# Editing a minibinder against a Chloroflexota DNA-binding protein

The target is a DNA-binding protein from Chloroflexota: MNKNADPLAWATLAEEDYLLARLALSQEKPLQYGVCFHAQQCAEKYLKAILALQGKAFPKTHDLLALSDLCQQSGVIVPISADRLDRLSAYAVQVRYPGEEPTLEETQDAIEIAQATRRFVREFVGLY

The starting minibinder: MRTREEIFEELKESLERQHEEIMKKSGLNEESRKKAAAFLDSFIELARKQIENASDPESLARDLSAIFRTQLERFIRKLKAAE

Here is the predicted structure of the unmutated complex.
């Protein structure tokens, strides 16, 4: 079985993104582009961990709401609102362009959404 | 302290109420209304399983109730686009 079917492999990569987002946030002047980017990557990989656990194929996508819909189709309701998931996806797109720096509030929102996703998925797959 | 069964039953009532409210305004044809009813049934069944296994079922129930309206509305928009 390839590593794309291993939920723990996805969770390991997601944890790396989570640590990078936290490190970026912890700077005296937060690295807001990095926080938003790695927060989105963290959430994306945790949702893919659910799909791997459920034995479902998934597209290469950064669209968190689409991944959440797939989780639900596979039998797992992700208890994160569509609005929050869309916001986090949008933040990751926004930070790809200079001159569109997220606000501190948006940056904190991004990592909070990633944290909520992380907490749910880690419990669901049994990692705490 | 509420049991998981009590928590789930309160959640189920909330989901049914939200579904009824939204369906009144939906304008769906008969076939689509059946699919929206199946959506509710599926959500309730998944919620039951997840509440049963949750470390904090109160918090999970609140989160599930809070997201249901938007999920149903998104599903209805897809149904209308396919009519």
């Amino acid at each position: 079985m390839n590593k794309n079917a291993d939920p723990l492999a996805w969770a390991t990569l997601a944890e790396e993104d989570y640590l990078l987002a936290r490190l970026a946030l912890s700077q005296e002047k937060p690295l807001q582009y990095g926080v938003c980017f790695h927060a989105q990557q963290c959430a994306e990989k945790y949702l893919k961990a659910i799909l791997a656990l459920q034995g479902k194929a998934f597209p290469k996508t950064h669209d968190l709401l689409a991944l959440s819909d797939l989780c639900q189709q596979s039998g797992v309701i992700v208890p994160i609102s569509a609005d929050r998931l869309d916001r986090l996806s949008a933040y990751a797109v926004q930070v790809r362009y200079p001159g569109e720096e997220p606000t501190l509030e948006e940056t904190q929102d991004a990592i909070e959404i990633a944290q909520a996703t992380r907490r749910f998925v880690r419990e669901f797959v049994g990692l705490y | 302290m509420r049991t998981r069964e009590e928590i789930f039953e309160e959640l189920k009532e909330s989901l049914e109420r939200q579904h009824e409210e939204i369906m009144k305004k939906s304008g769906l044809n008969e076939e689509s209304r059946k699919k929206a009813a199946a959506f509710l049934d599926s959500f309730i069944e998944l919620a039951r399983k997840q509440i049963e296994n949750a470390s904090d079922p109160e918090s999970l129930a609140r989160d599930l109730s809070a997201i249901f309206r938007t999920q149903l509305e998104r599903f209805i928009r897809k149904l209308k686009a396919a009519e």

Every structure and binding effect here is a computer prediction, not a measurement.

## The faces of helices 2 and 3

Problem: The starting design is the incumbent, the best so far. What happens with the binder edits Q50->R in helix 2 and R74->L in helix 3?

Solution: A large predicted loss. Binder Q50 hydrogen-bonds to the backbone of target I77, while binder R74 lies against target L65 and forms a salt bridge with D69. Leucine cannot keep that bridge, but the candidate has no reliable placement, so the blame cannot be divided.

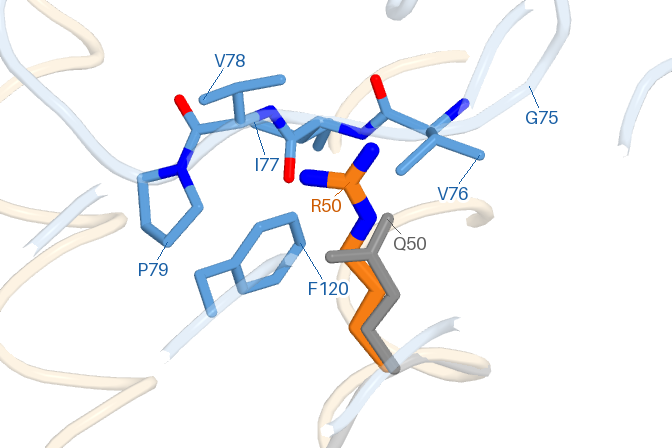
Q50->R overlaid on the incumbent's pose near target V76, I77 and F120, with the old side chain gray, the new one orange and the target blue. Each close-up shows one of several predicted models, with close polar atoms joined by dashes; the text counts only contacts that most of the models share.

Problem: How does Q50->D fare alongside L64->V in helix 3?

Solution: The predicted loss is large, and the binding geometry is uncertain. Both original residues touch target I77, and their shorter replacements may fail to reach it.

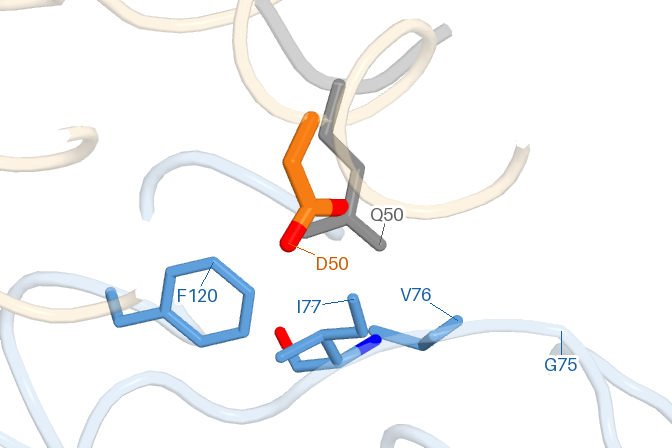
Q50->D with target G75, V76, I77 and F120.

Problem: What does I67->W, in helix 3, do alone?

Solution: It brings a large predicted loss. The isoleucine rests on target loop residues P79 and S81. With tryptophan no dependable complex emerges, perhaps because its broad ring cannot use the same seat.

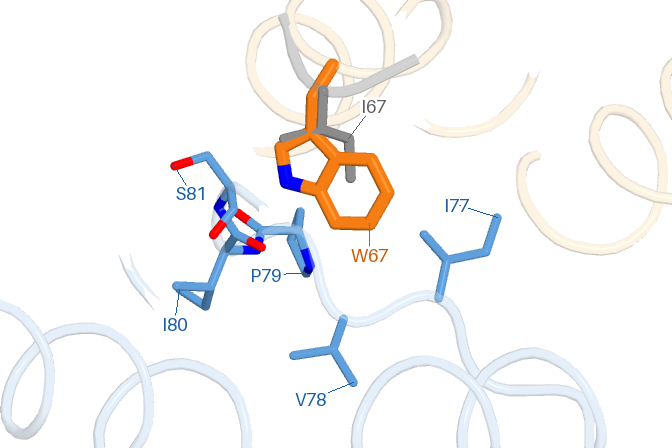
I67->W beside the target loop from I77 to S81.

Problem: And L60->T, earlier in the same helix?

Solution: This candidate takes a large predicted loss. Binder L60 sits against target P79, whereas threonine finds no lasting partner. Binder D63 now meets P79, but apparently cannot replace leucine's nonpolar cover of the proline ring.

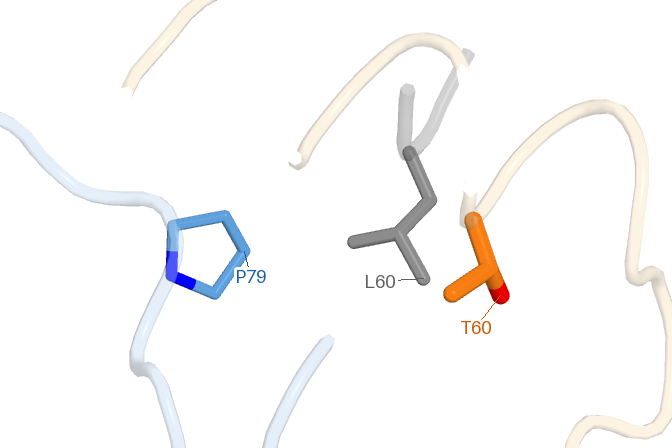
L60->T with target P79.

Problem: Suppose L60->R comes with A47->L in helix 2. What follows?

Solution: Another large predicted loss. Arginine leaves target P79 to lie against F120 and form a salt bridge with E123, while binder residue 47 only grazes target I77 either way. A new charge pair does not guarantee a better design.

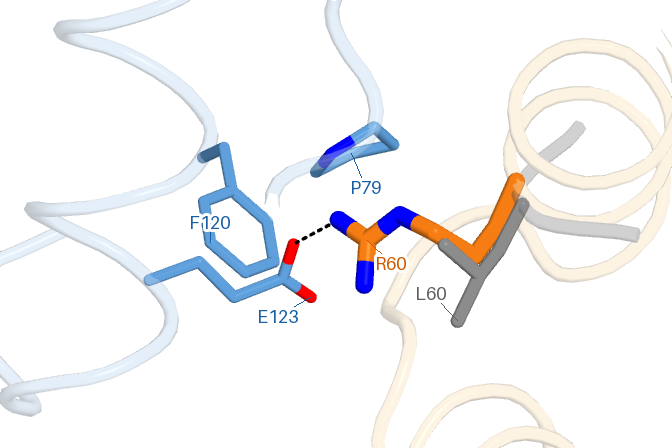
L60->R among target P79, F120 and E123.

Problem: What if I67->W is paired with Q71->N, one helical turn along?

Solution: Together they give a large predicted loss. Tryptophan trades target P79 and S81 for L65, A82 and a hydrogen bond to Q72. Binder N71 preserves glutamine's bond to target Q72, and binder D63 settles against target P79. The ring's new partners seem not to compensate for the rearrangement.

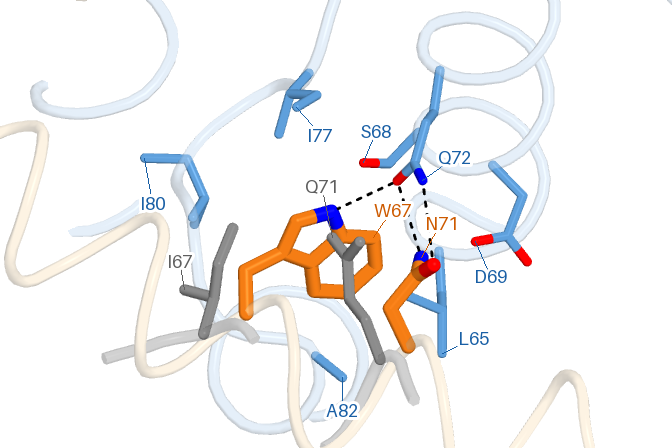
I67->W and Q71->N with target L65, Q72 and A82.

## The connecting loop and its flanking helices

Problem: How does the binder respond to S55->H, in the loop between helices 2 and 3?

Solution: The prediction is essentially unchanged, and the incumbent stays. Histidine replaces serine's side-chain hydrogen bond to target E123 with packing, and binder Q50 picks up target V76. The backbone bond from position 55 to E123 survives, which may explain the tolerance.

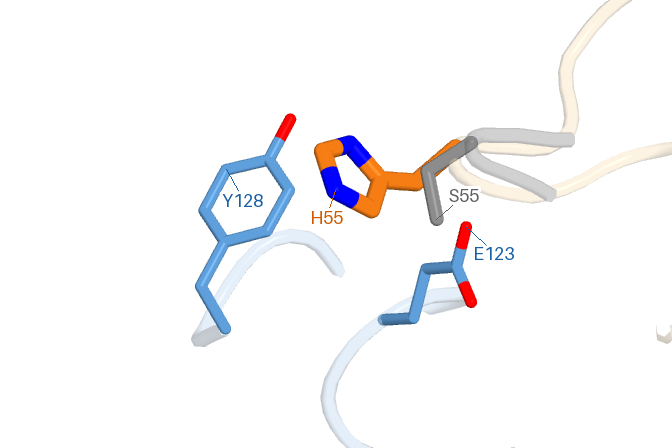
S55->H near target E123 and Y128.

Problem: What comes of Q50->L with L60->F, on either side of that loop?

Solution: A large loss is predicted, with no trustworthy bound arrangement. Leucine cannot make glutamine's hydrogen bond to the target I77 backbone, and phenylalanine adds bulk where binder L60 meets target P79. Either could be responsible.

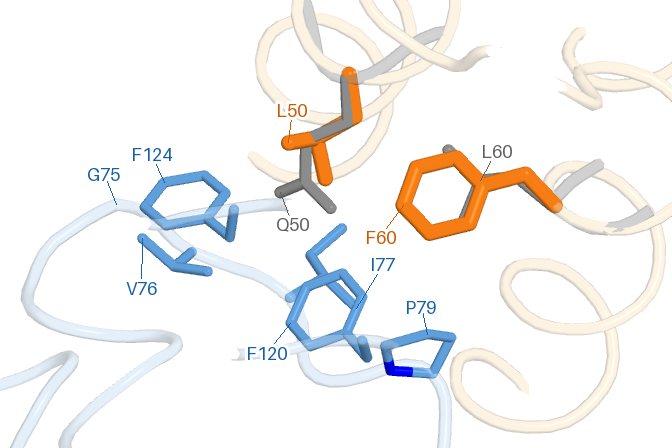
Q50->L and L60->F overlaid on the incumbent's pose, with target I77, P79 and F120.

Problem: Where do I67->G and R74->H, both in helix 3, take the design?

Solution: To a large predicted loss. Glycine gives up target P79 and scarcely reaches S81; it also tends to destabilize helices. Histidine keeps target L65 but holds D69 by a hydrogen bond instead of a salt bridge. Both edits plausibly cost something.

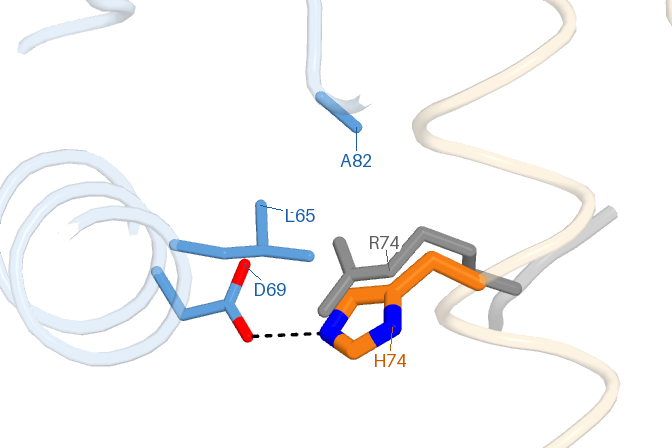
R74->H with target L65, D69 and A82.

Problem: How about L46->S in helix 2, together with R74->F?

Solution: The pair incurs a large predicted loss. Serine still touches target G75 and I77 and adds a hydrogen bond to the G75 backbone. Phenylalanine lies on target L65 and A82, forfeiting the D69 salt bridge. Target Q72 loses its bond to binder Q71 and meets binder F39. The missing charge and serine's smaller nonpolar surface may outweigh the additions.

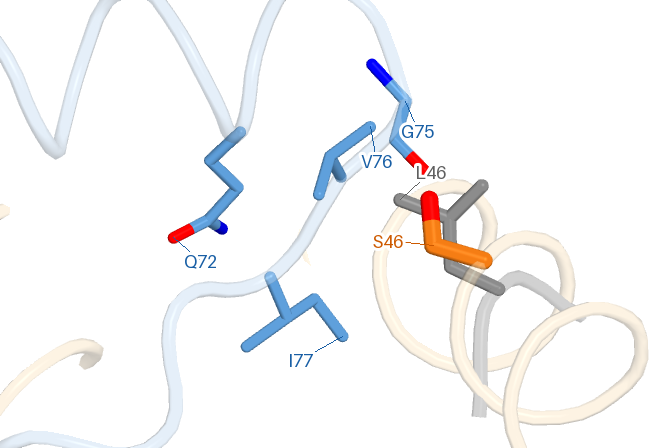
L46->S beside target Q72, G75, V76 and I77.

## Along helix 2

Problem: What is the effect of F43->Y and Q50->L, two turns apart?

Solution: The result is a large predicted loss. Both original residues contact target I77, and the candidate cannot be placed with confidence. The missing backbone hydrogen bond is again a suspect, though tyrosine's hydroxyl could also suit this nonpolar spot poorly.

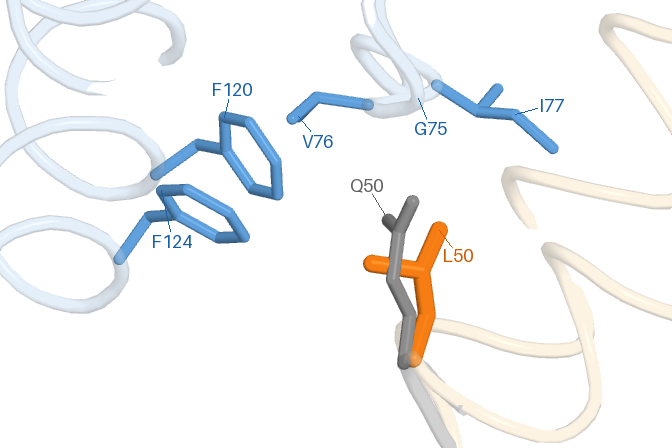
Q50->L overlaid on the incumbent's pose, near target G75, V76 and I77.

Problem: Between those positions, what does A47->V do by itself?

Solution: It causes a large predicted loss. Alanine and valine both merely brush target I77, so the contacts offer no explanation. Valine might crowd neighboring binder residues.

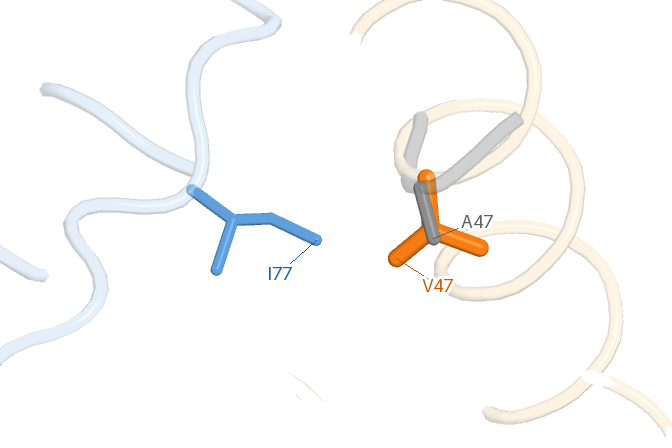
A47->V with target I77.

Problem: How does A47->L combine with Q71->M in helix 3?

Solution: The predicted loss is again large, and the pose is unresolved. Methionine lacks the amide with which binder Q71 hydrogen-bonds to target Q72, while leucine enlarges a position that hardly meets target I77. This candidate cannot separate the effects.

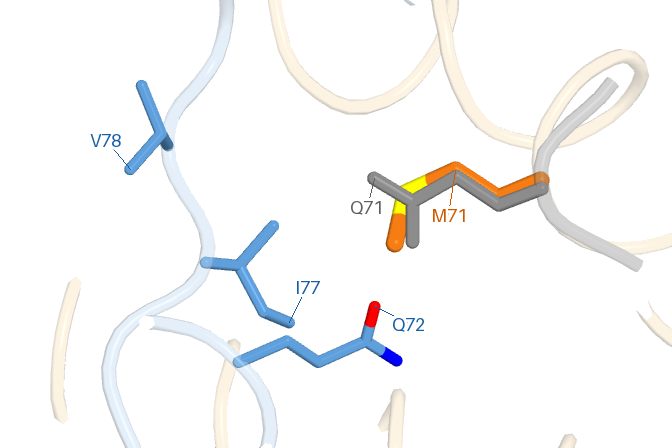
Q71->M near target Q72, I77 and V78.

Problem: What, then, of A47->L alone?

Solution: It too yields a large predicted loss. Contact with target I77 stays marginal, and binder D63 comes against target P79, neither of which explains it. Since valine also fares badly, the binder may need a small residue here. This edit could account for the losses seen with L60->R and Q71->M, leaving their own effects unknown.

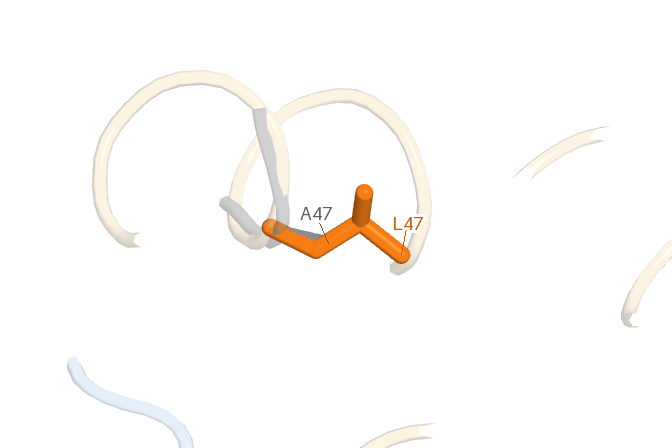
A47->L, with no target residue near enough to be drawn.

Problem: Next door, what happens with L46->I?

Solution: A predicted gain, and this candidate becomes the incumbent. Isoleucine keeps target G75 and I77 and adds V76. Binder Q50 stops packing against target I77 but retains its hydrogen bond. Isoleucine is leucine's size with its branch nearer the backbone, a shape that seems to follow this target loop more closely.

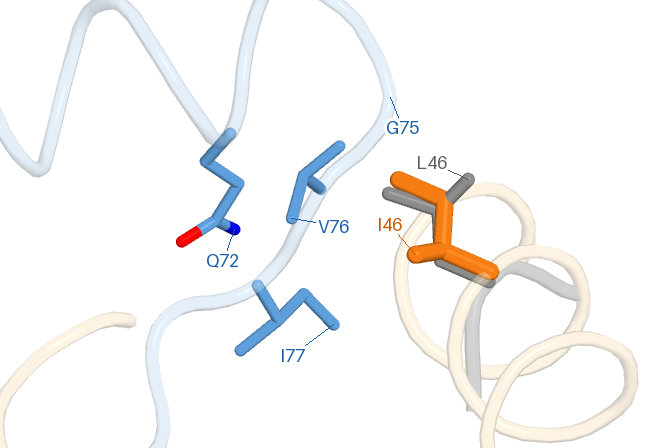
L46->I with target Q72, G75, V76 and I77.

## Across the helix pair

Problem: With I46 carried forward, how do L64->I and T70->L in helix 3 compare?

Solution: They produce a predicted loss. Binder residue 64 still rests on target I77, and L70 only skims target A82, as threonine does, plus D83. Binder F43 and Q50 even add packing against target Q72 and I77, respectively. The contacts leave this loss unexplained.

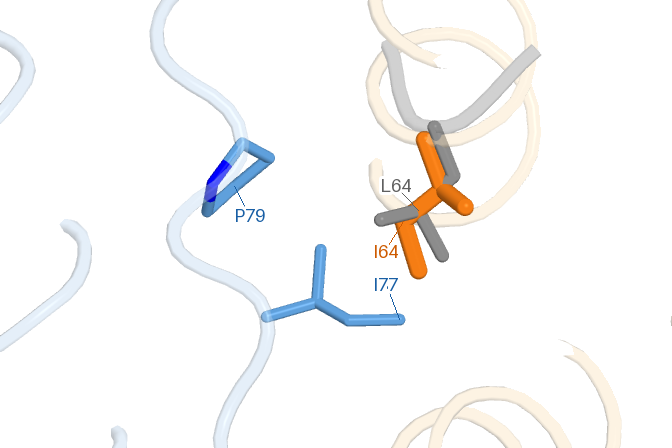
L64->I beside target I77 and P79.

Problem: What results from I46->L together with Q50->F?

Solution: A large predicted loss, without a credible pose. The edits remove the isoleucine that reaches target V76 and the amide that bonds to the target I77 backbone. This candidate is simply the starting design with F50, so the vanished pose points to the replacement of glutamine.

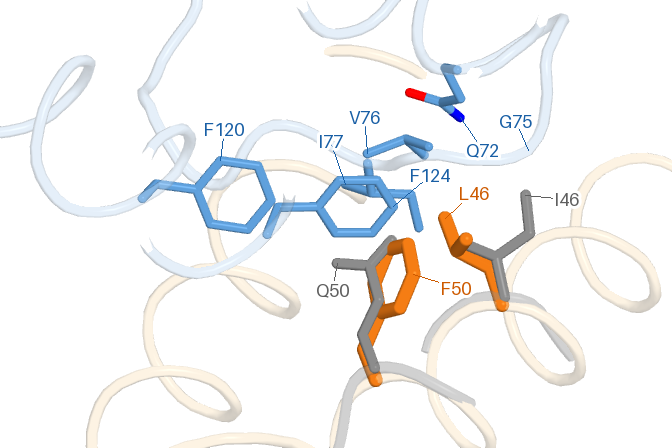
I46->L and Q50->F overlaid on the incumbent's pose, with target G75, V76, I77 and F120.

Problem: How do F39->Y in helix 2 and D63->N in helix 3 fare?

Solution: They bring a predicted gain, and both enter the incumbent. Phenylalanine hardly reaches target Q72, whereas tyrosine hydrogen-bonds to it, and binder Q71 gives up its own bond there. Asparagine turns a glancing contact with target P79 into packing, perhaps because a neutral amide sits more easily by a nonpolar ring than a carboxylate does. Neither edit is tested alone, so the credit belongs to the pair.

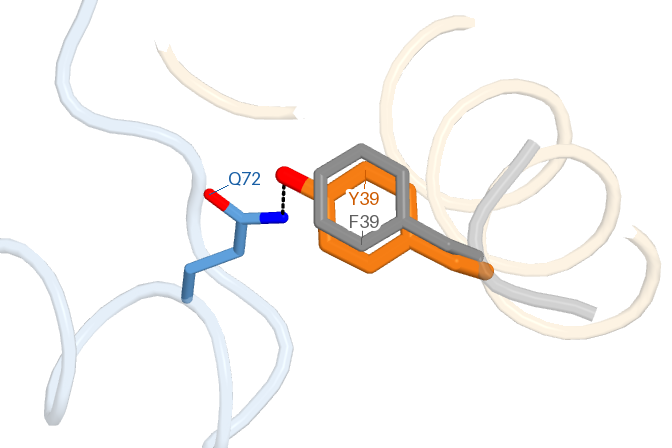
F39->Y with target Q72.

## The whole interface

The best design overall carries L46->I, F39->Y and D63->N, a predicted gain over the start with a confidently modelled interface: MRTREEIFEELKESLERQHEEIMKKSGLNEESRKKAAAYLDSFIEIARKQIENASDPESLARNLSAIFRTQLERFIRKLKAAE

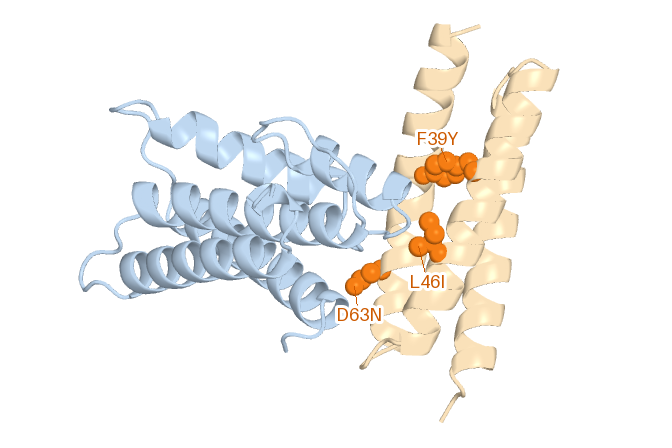
The final complex, with the target pale blue, the binder pale orange and the side chains changed from the start as orange spheres.

The predictions favor a binder that covers the target loop from G75 to S81 with closely fitted, mostly nonpolar side chains. Binder F43, I46 and L64 gather around target I77, with isoleucine preferred to leucine at 46. Binder L60 and a neutral N63 cover target P79, and binder I67 rests on target S81.

Around that patch, they favor polar groups with enough reach. Binder Q50 bonds to the target I77 backbone, and every candidate replacing it shows a large predicted loss, though each also changes another position of its incumbent. Binder Y39 bonds to target Q72, and the positive binder residues R74 and K78 form salt bridges with target D69. Binder position 55 holds target E123 through its backbone and accepts serine or histidine.

The predictions argue against valine or leucine at binder position 47, threonine at 60 and tryptophan at 67. On the weaker evidence of paired edits, they also discourage glycine at 67 and giving up the charge at 74. What they reward here are modest adjustments of shape and polarity that preserve the fit to the target loop.